# Redesigning a two-helix binder against a bacterial c-type cytochrome

The target is a c-type cytochrome from the bacterial family Hyphomicrobiaceae, and the sequence used here may be one domain of it. C-type cytochromes are electron carriers that hold their haem through covalent bonds.

Target sequence: MSDNRQSQAFRKGALILATLVVGTMCATAPTHAQIGFPGEEESSATNKELDLSLEATIARGKTVYDNTCAFCHRADGMGVPEAFPPLVTGAKFDAEPNIIDPLQKLGLHHDGKITLGAVDTQIDVVLHGIPGTRMFAFDSQISAQQVADVVTYIRNAWSNNSGDLVTREQVETIANKKK

The binder is a minibinder of 69 residues, built around two helices joined by a loop.

Starting binder sequence: NEDDDDLEWLQEQIDKLKKKIRALEEKVRRGPSEKDMKKLAFFKMMKREFEEVYERIRRKKERRAAERQ

Predicted complex (target, then binder):
């Protein structure tokens, strides 16, 4: 007995290792990539894990804000009078009822002033917009992580200072609810 | 005054969107992708909304000027 005994021992071991490796590799890699949001694949292209601290999330959120939301709400979050509302709590804002009434209903406007509102409300507004207004949906334009980042930024920017940290999982929860 | 500042800012946004649209139209022509086509449609919609807000503020400015007569 020379090759056959060592061959059987190696085949038995190799079969166990090969079976585990093949099963593991086949079960995992392609499924995750197919179910991701648009834009998340771009984030994972760097192979870096995201820093999920509040400070890092605010910094990423500022970039998202400057590239998207600031077109309407401006860099200072003050919007355009009568047209694009401020995002700064306590800022005065007056407009036609078709703009004001939805904001009040959502808890984003009270007694002539902008209010910050619930975290889930802001996530929903960014994802799905506010029907009948100029705030349209962004769910096809930015990823769930980018929504989390920008809502975190808004809630901590300027005088808002909420301390809130919004997560991708919170955004995905809201995105999966049908309104 | 404030209407003039708003109109100037809006024109700047419209001009930025025009540049983004032209660049993205060229990119789509060279190699169409669903992501780029969705972005292009989104920028065109944003530009249309800004043009509408610009015109509304411009008309308000003209009305105020007429009322001062």
């Amino acid at each position: 007995m020379s090759d056959n005994r060592q061959s059987q021992a190696f085949r038995k071991g190799a079969l166990i290792l090969a079976t585990l490796v093949v099963g593991t590799m086949c079960a995992t890699a392609p499924t995750h990539a197919q179910i991701g949001f648009p834009g998340e694949e771009e984030s994972s292209a760097t192979n870096k894990e995201l820093d999920l601290s509040l400070e890092a999330t605010i910094a990423r959120g500022k970039t998202v804000y400057d590239n998207t939301c600031a077109f309407c709400h401006r860099a200072d979050g003050m919007g355009v009078p009568e047209a694009f509302p401020p995002l700064v709590t306590g800022a005065k804002f007056d407009a036609e009822p078709n703009i004001i009434d939805p904001l009040q209903k959502l808890g984003l406007h009270h007694d002539g002033k902008i209010t910050l509102g619930a975290v889930d409300t802001q996530i929903d507004v960014v994802l799905h917009g506010i029907p009948g207004t100029r705030m349209f949906a962004f769910d096809s334009q930015i990823s769930a992580q980018q929504v989390a980042d920008v809502v975190t930024y808004i809630r901590n920017a300027w005088s808002n200072n909420s301390g809130d940290l919004v997560t991708r999982e919170q955004v995905e929860t809201i995105a999966n609810k049908k309104k | 005054n404030e209407d003039d500042d708003d109109l100037e800012w809006l024109q700047e946004q419209i001009d930025k969107l025009k540049k983004k649209i032209r660049a993205l139209e060229e990119k789509v022509r060279r190699g169409p992708s669903e992501k780029d086509m969705k972005k292009l449609a989104f920028f065109k919609m944003m530009k249309r909304e800004f043009e509408e807000v610009y015109e509304r503020i411009r008309r308000k400015k003209e009305r105020r000027a007429a009322e001062r007569q």

The site on the target combines a short helical stretch, Thr68 and Ala70 to Cys72, with several loops. Phe71 and Val80 offer greasy surface, as do Phe84, Phe136 and Phe138. Charge sits around them: Arg74 and Arg134 are positive, Glu42 and Glu82 negative. In the starting binder, helix 1 covered Phe71 with Trp9, Lys16 and Leu17, while helix 2 reached Phe136 with Phe42, Met45, Met46 and Glu49.

Everything below is computed, not measured: structures came from a prediction model, and the effect of each sequence change was inferred from how that model scored the interface. Each design was built on the best one so far, called the template.

## Helix 1 at Phe71 and Val80, helix 2 at Glu82

Once W9F and K60R were made, the binder was predicted to grip the target more tightly than the template did, and both substitutions were carried forward. On helix 1, Trp9 had touched the target's Phe71, Cys72, Arg74 and Val80; Phe9 kept only the last two. On helix 2, Lys60 had paired with the target's Glu82. Arg60 kept that salt bridge and added a hydrogen bond to the backbone of Pro81, perhaps because arginine has more hydrogen-bonding groups than lysine. The two changes were not separated.

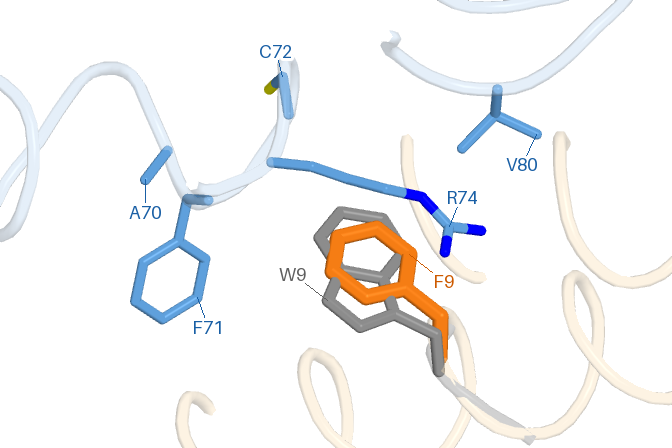
Close-up of W9F, with the old side chain in gray, the new one in orange and the target's Ala70, Phe71, Cys72, Arg74 and Val80 in blue. The close-ups each come from a single predicted structure, whose polar contacts are dashed; only those that persist from model to model count as bonds in the text.

Once L10F and R60Q were made, the interaction with the target was predicted to be undermined, so the template stayed as it was. Leu10, on helix 1, had only grazed the target's Phe84, whereas Phe10 lay against both Val80 and Phe84. At position 60, glutamine lost the bond to Pro81 and the salt bridge, leaving a faint contact with Glu82. The loss of positive charge beside an acidic residue may have outweighed the extra greasy contact.

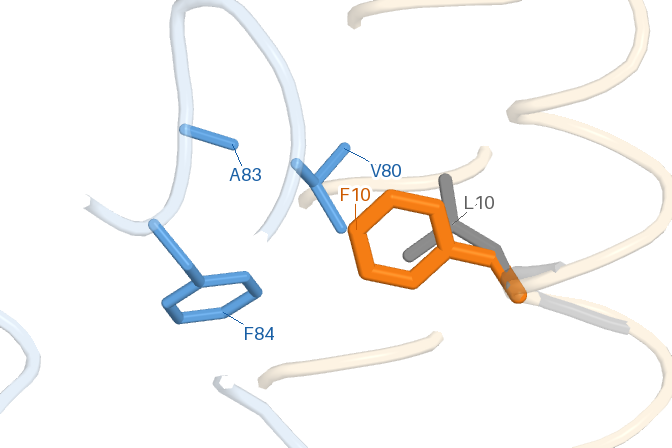
Close-up of L10F beside the target's Val80, Ala83 and Phe84.

In the Q13S, K20A and R56F variant, the bond with the target was predicted to be stronger than in the template, and all three substitutions were kept. On helix 1, Gln13 and Lys20 had both rested on the target's Phe71; Ser13 only skimmed it and Ala20 made no lasting contact. On helix 2, Arg56 had sat near the target's Arg134, positive facing positive, while Phe56 lay against Glu82. Relief of that repulsion may have helped, though the design cannot single out one change. Ile57 also gained contact with Val80, and Lys16 lost Phe71.

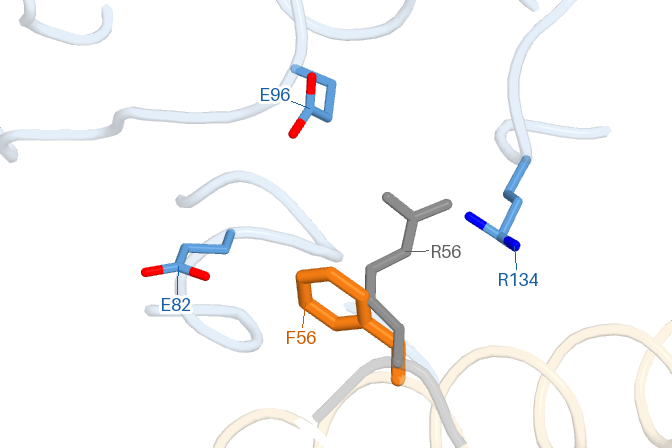
Close-up of R56F with the target's Glu82, Glu96 and Arg134.

The D6W and R60Y variant showed much poorer predicted binding, and the template was retained. In the template, Asp6 near the start of helix 1 paired with the target's Arg74 and touched Val80, while Arg60 bonded to the backbone of Pro81. The model could not place the new version with confidence, so its contacts cannot be read. Both substitutions did replace a charged side chain with an aromatic one, which may have cost the binder its polar anchoring.

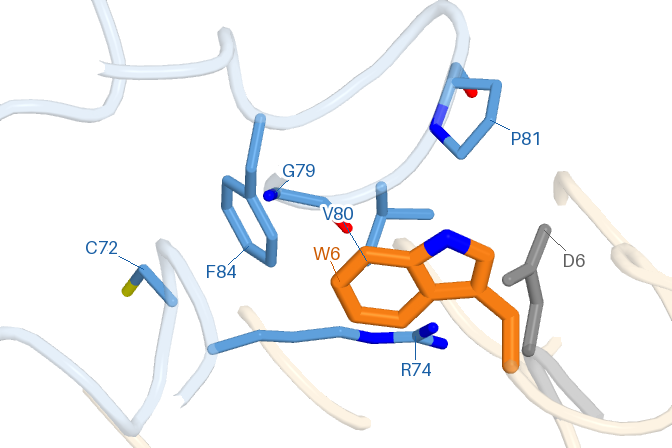
Close-up of D6W, laid onto the earlier design's pose, with the target's Cys72, Arg74, Gly79, Val80, Pro81 and Phe84.

## The face of helix 2, position 9 and the loop

When V53I was made in this binder, predicted binding to the target went down, and valine stayed. Position 53 is on helix 2, where Val53 touched the target's Phe84 and Arg134. Ile53 kept both and added Ala83. The contacts therefore do not explain the result; the extra bulk may simply have fitted less well.

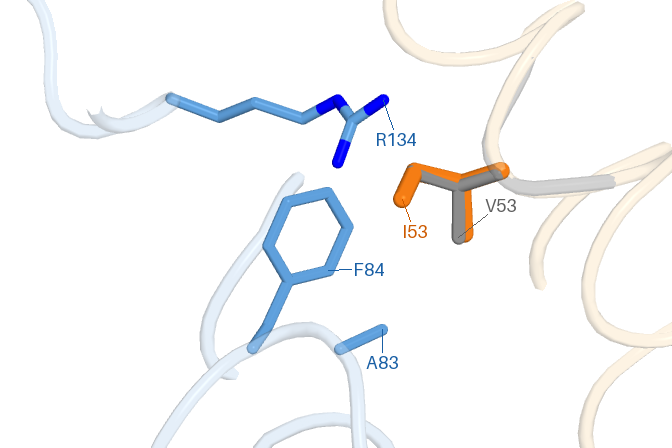
Close-up of V53I beside the target's Ala83, Phe84 and Arg134.

Once K38L, F56Y and R60N were made, the binder was predicted to grip the target more loosely than the template did, and none was adopted. All three positions are on helix 2. Residue 38 made only a marginal contact with the target's Gln141 before and after. Tyr56 still lay against Glu82 and gained a hydrogen bond to Glu96. Asn60 exchanged the bond to Pro81's backbone for one to Glu82. Asparagine is shorter than arginine and uncharged, which may have made it a weaker partner there, but the changes came together.

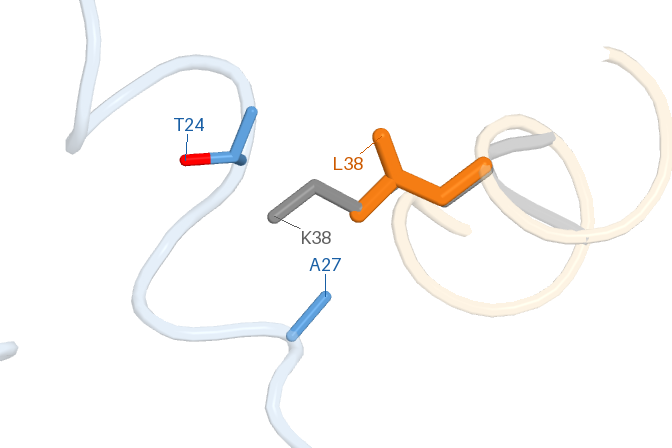
Close-up of K38L with the target's Thr24 and Ala27.

Once F9Y and F56D were made, the interaction with the target was predicted to be undermined, and the template did not change. Phe9 had covered the target's Phe71, Arg74 and Val80. Tyr9 kept the last two and formed hydrogen bonds to the backbone of Ala70 and Phe71, but no longer packed against Phe71. Asp56 gave up Glu82 for a salt bridge with Arg134. Elsewhere, Ile57 lost Val80 and Arg60 lost its bond to Pro81. The new polar contacts may not have repaid those losses.

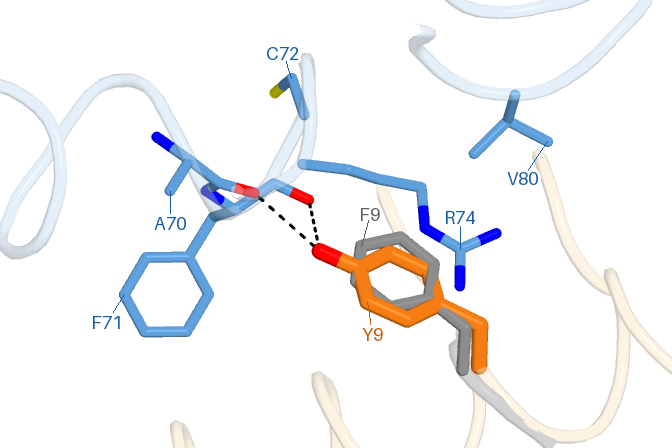
Close-up of F9Y with the target's Ala70, Phe71, Cys72, Arg74 and Val80.

In the K35L variant, the bond with the target was predicted to be about as strong as in the template, which was left unchanged. Position 35 is in the loop between the helices, and neither lysine nor leucine held a steady contact with the target. The binder did settle a little differently: Lys16 regained Phe71 and Met46 reached Phe37, while Leu17 let go of Phe71. Those gains and losses may have roughly cancelled.

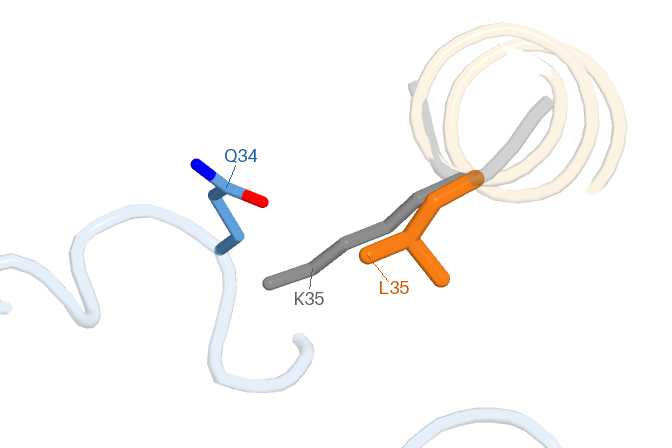
Close-up of K35L with the target's Gln34.

## Charged partners along both helices

The R60N and R64W variant showed much poorer predicted binding, and neither substitution was kept. Both positions lie towards the end of helix 2. Arg60 had bonded to the backbone of the target's Pro81; Asn60 held nothing steadily. Arg64 had only brushed Glu82, while Trp64 lay against it. Two positive charges were thus lost near an acidic residue, a likely cost. Ala20 picked up the target's Ile35, but the binder's Glu52 lost its salt bridge with Arg134.

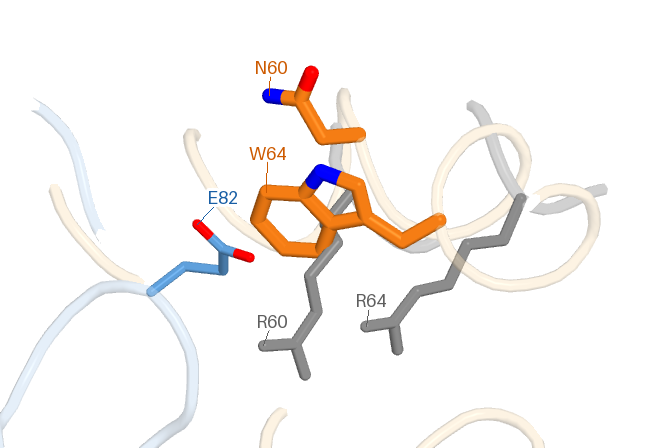
Close-up of R64W and R60N beside the target's Glu82.

When L10M, E52L and R60H were made in this binder, predicted binding to the target went down sharply, and the template stood. Met10, on helix 1, made firmer contact with the target's Phe84 than Leu10 had. On helix 2, Glu52 had paired with Arg134, and Leu52 touched nothing steadily. His60 lost the bond to Pro81 and only skimmed Glu82. An uncharged leucine cannot pair with arginine, so the missing salt bridge may have contributed, alongside the change at position 60.

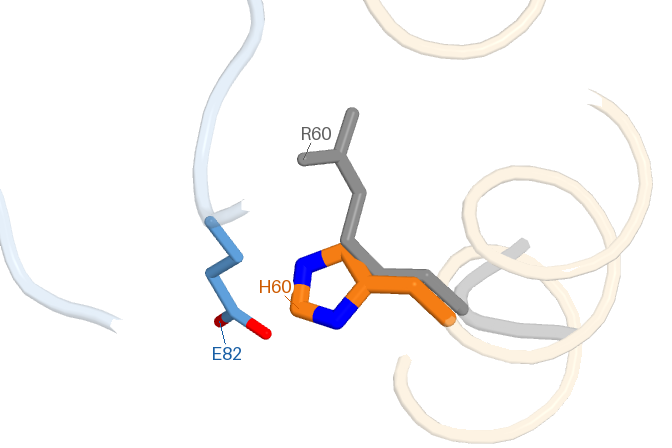
Close-up of R60H with the target's Glu82.

Once D6G and K38Q were made, the binder was predicted to grip the target more loosely than the template did, and both were dropped. Asp6 had paired with the target's Arg74 and touched Val80; Gly6 merely grazed Arg74. Gln38, on helix 2, made slight contact with Ser140 and Gln141, little different from Lys38. Glycine has no side chain to offer Arg74, so the change at position 6 is the more plausible cause, though it was not tested alone.

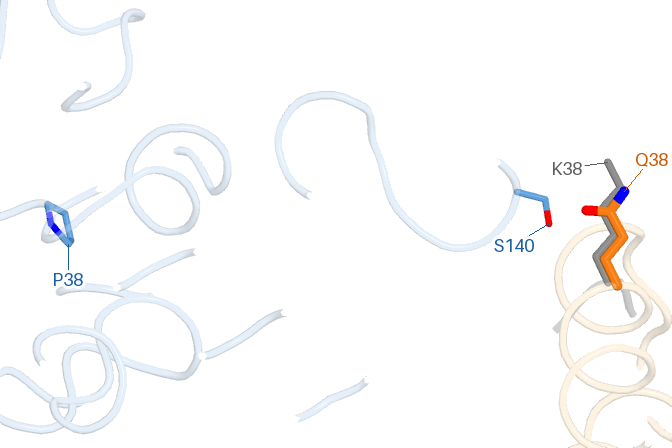
Close-up of K38Q with the target's Pro38 and Ser140.

Once K35R and M46D were made, the interaction with the target was predicted to be severely undermined, and the template was kept. Residue 35 in the loop held no steady contact either way. On helix 2, Met46 had covered the target's Phe71, whereas Asp46 only skimmed Phe136. Leu17 on helix 1 also lost Phe71. A charged aspartate is a poor match for this aromatic surface, which probably accounts for much of the drop.

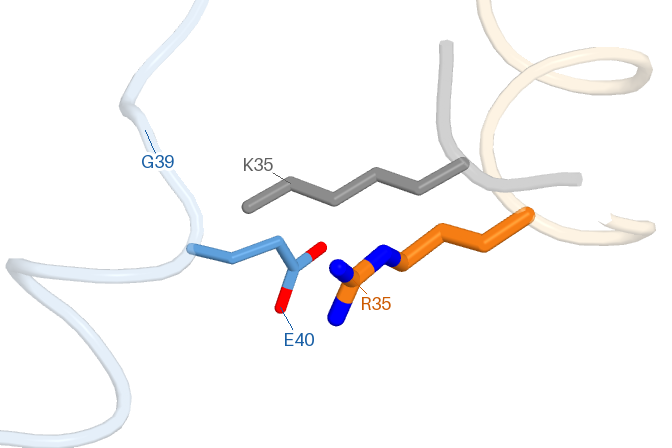
Close-up of K35R with the target's Gly39 and Glu40.

## Helix 1 in detail

In the F9W variant, the bond with the target was predicted to be much weaker than in the template, and phenylalanine stayed. This substitution was made alone. Trp9 kept the target's Phe71 and Arg74 but lost Val80, and the neighboring Asp6 lost Val80 too. The larger tryptophan may have suited this spot less well than phenylalanine.

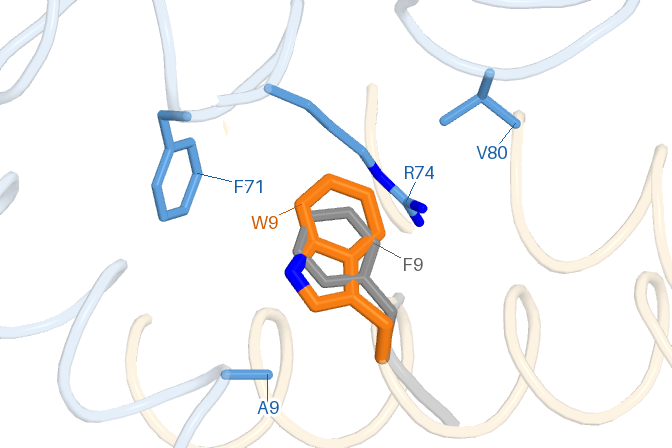
Close-up of F9W with the target's Ala9, Phe71, Arg74 and Val80.

The S13V and R60N variant showed poorer predicted binding, and the template remained in place. On helix 1, Val13 made the same glancing contact with the target's Phe71 as Ser13 had. On helix 2, Asn60 lost the bond to Pro81's backbone and kept only a trace of contact with Glu82. Leu17 also came away from Phe71. Losing arginine's charge beside Glu82 may again have mattered, but valine's share is unknown.

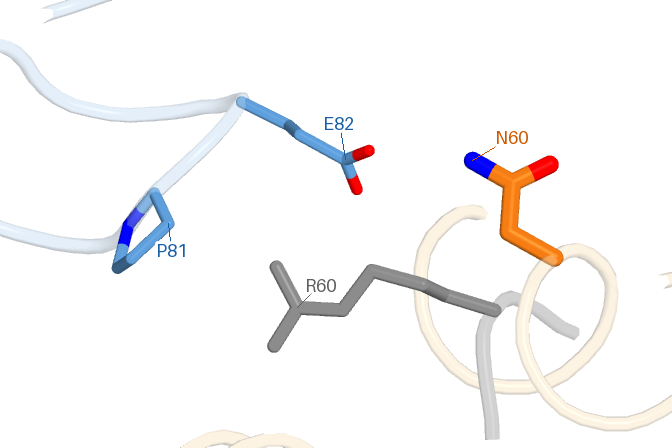
Close-up of R60N with the target's Pro81 and Glu82.

When D6E, L10R and K35R were made in this binder, predicted binding to the target went down sharply, and none was carried forward. Glu6 kept the salt bridge with the target's Arg74 but lost Val80. Arg10 replaced Leu10's faint touch on Phe84 with contact to Phe71 and a hydrogen bond to its backbone. Arg35 again held nothing steadily. The binder also sat differently on the target. Arg10 lay close to Arg74, and repulsion between these like charges may have been part of the cost.

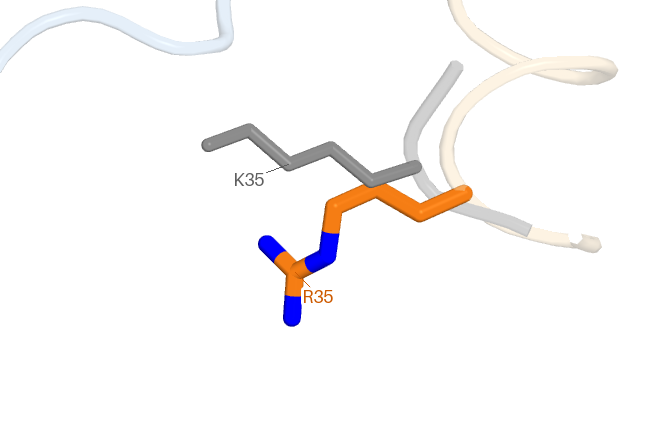
Close-up of K35R, with no target residue close enough to be drawn.

Once F9W and M45L were made, the binder was predicted to grip the target more loosely than the template did, and both were set aside. Trp9 touched everything Phe9 had, the target's Phe71, Arg74 and Val80, and added Cys72. On helix 2, Leu45 lay against Phe136 just as Met45 had. The losses were elsewhere: Leu17 left Phe71, and Glu52 lost its salt bridge with Arg134. Contacts at the two changed positions do not explain the result.

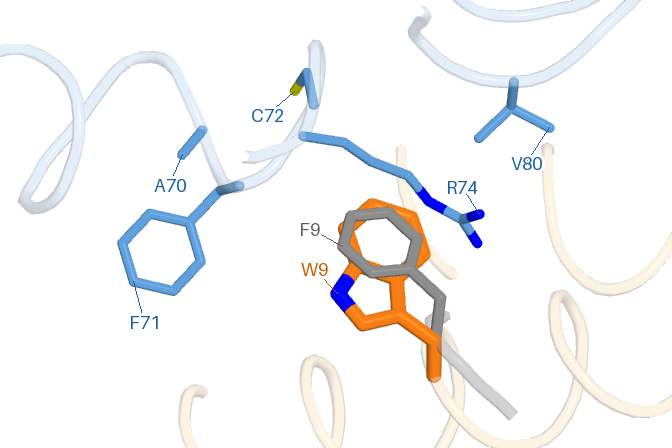
Close-up of F9W with the target's Ala70, Phe71, Cys72, Arg74 and Val80.

## The middle of helix 2

Once F50V was made, the interaction with the target was predicted to be greatly strengthened, and valine joined the template. Phe50 had covered the target's Phe71, Cys72 and Phe84, while Val50 only skimmed all three. Its neighbors gained instead: Phe9 reached Cys72, Leu10 packed against Phe84, and Ser13 formed a hydrogen bond to the backbone of Phe71. The smaller side chain may have left room for helix 1 to engage more fully. This was a lone substitution, so the predicted gain belongs to it.

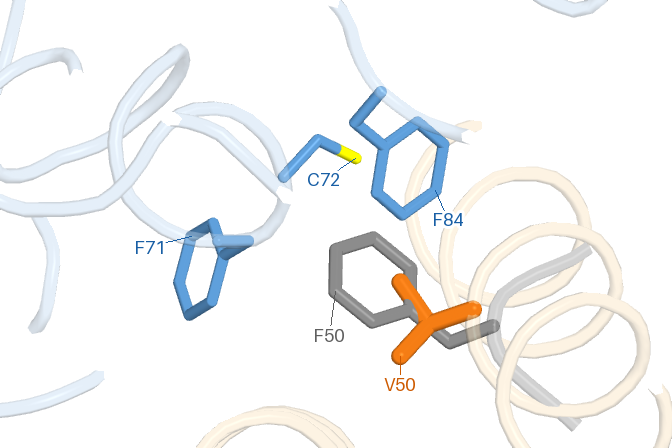
Close-up of F50V beside the target's Phe71, Cys72 and Phe84.

In the A20N and E49R variant, the bond with the target was predicted to be about as strong as in the template, which was not replaced. Asn20, on helix 1, grazed the target's Phe71, where Ala20 had touched nothing steadily. On helix 2, Glu49 had paired with Arg134 and lain against Phe136. Arg49 kept contact with both and bonded to Arg134's backbone, but lost the salt bridge. Glu52's salt bridge with Arg134 went too, while Met46 gained Phe138. The new contacts may have offset the lost charge pairing.

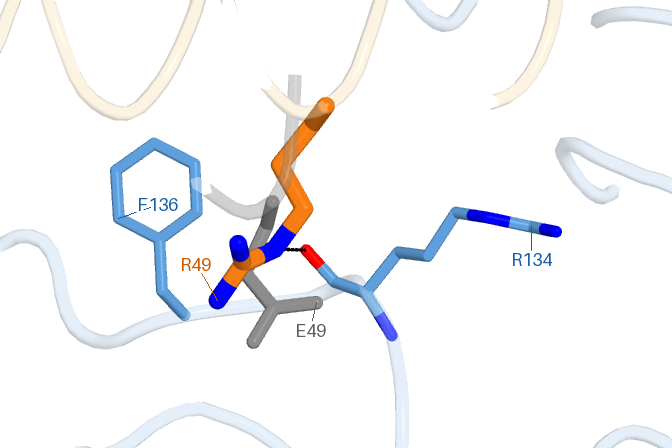
Close-up of E49R with the target's Arg134 and Phe136.

The best design overall was therefore the one completed by F50V. It differs from the starting binder by W9F, Q13S, K20A, F50V, R56F and K60R, and is predicted to bind far better.

Final binder sequence: NEDDDDLEFLQESIDKLKKAIRALEEKVRRGPSEKDMKKLAFFKMMKREVEEVYEFIRRRKERRAAERQ

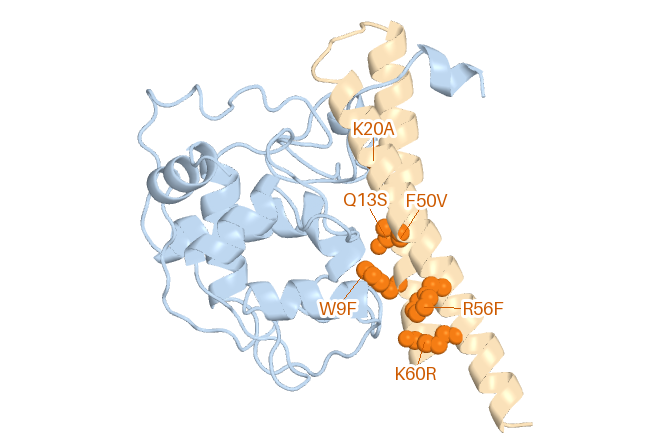
The whole final complex, with the target in pale blue, the binder in pale orange and the side chains that differ from the start as orange spheres.

## What this target wants from a binder

The predictions favor a greasy center with charges matched around it. On helix 1, position 9 favors phenylalanine: tryptophan fared much worse alone, and tyrosine fared worse alongside another change. Leu10 and Leu17 add greasy contact with the target's Val80, Phe84 and Phe71, and the small Ser13 bonds to Phe71's backbone. On helix 2, Phe42, Met45 and Met46 cover the phenylalanines, and an aspartate at 46 is best avoided.

The clearest lessons about size come from single substitutions on helix 2. Position 50 favors valine over phenylalanine, even though valine itself touches less, and position 53 favors valine over isoleucine. Filling space is not always a gain here.

For charge, the predictions favor Asp6 facing the target's Arg74, Glu52 facing Arg134, and Arg60 and Arg64 facing Glu82. Every design that replaced Arg60 was predicted to do worse, whether with glutamine, tyrosine, asparagine or histidine, though always alongside other changes. Glu49 also pairs with Arg134, but seems more tolerant, since arginine there came out about even in company with A20N. Position 56 appears to suit phenylalanine better than arginine, tyrosine or aspartate, again only from combined changes. The loop at position 35 tolerated leucine and looks like a place where little is at stake.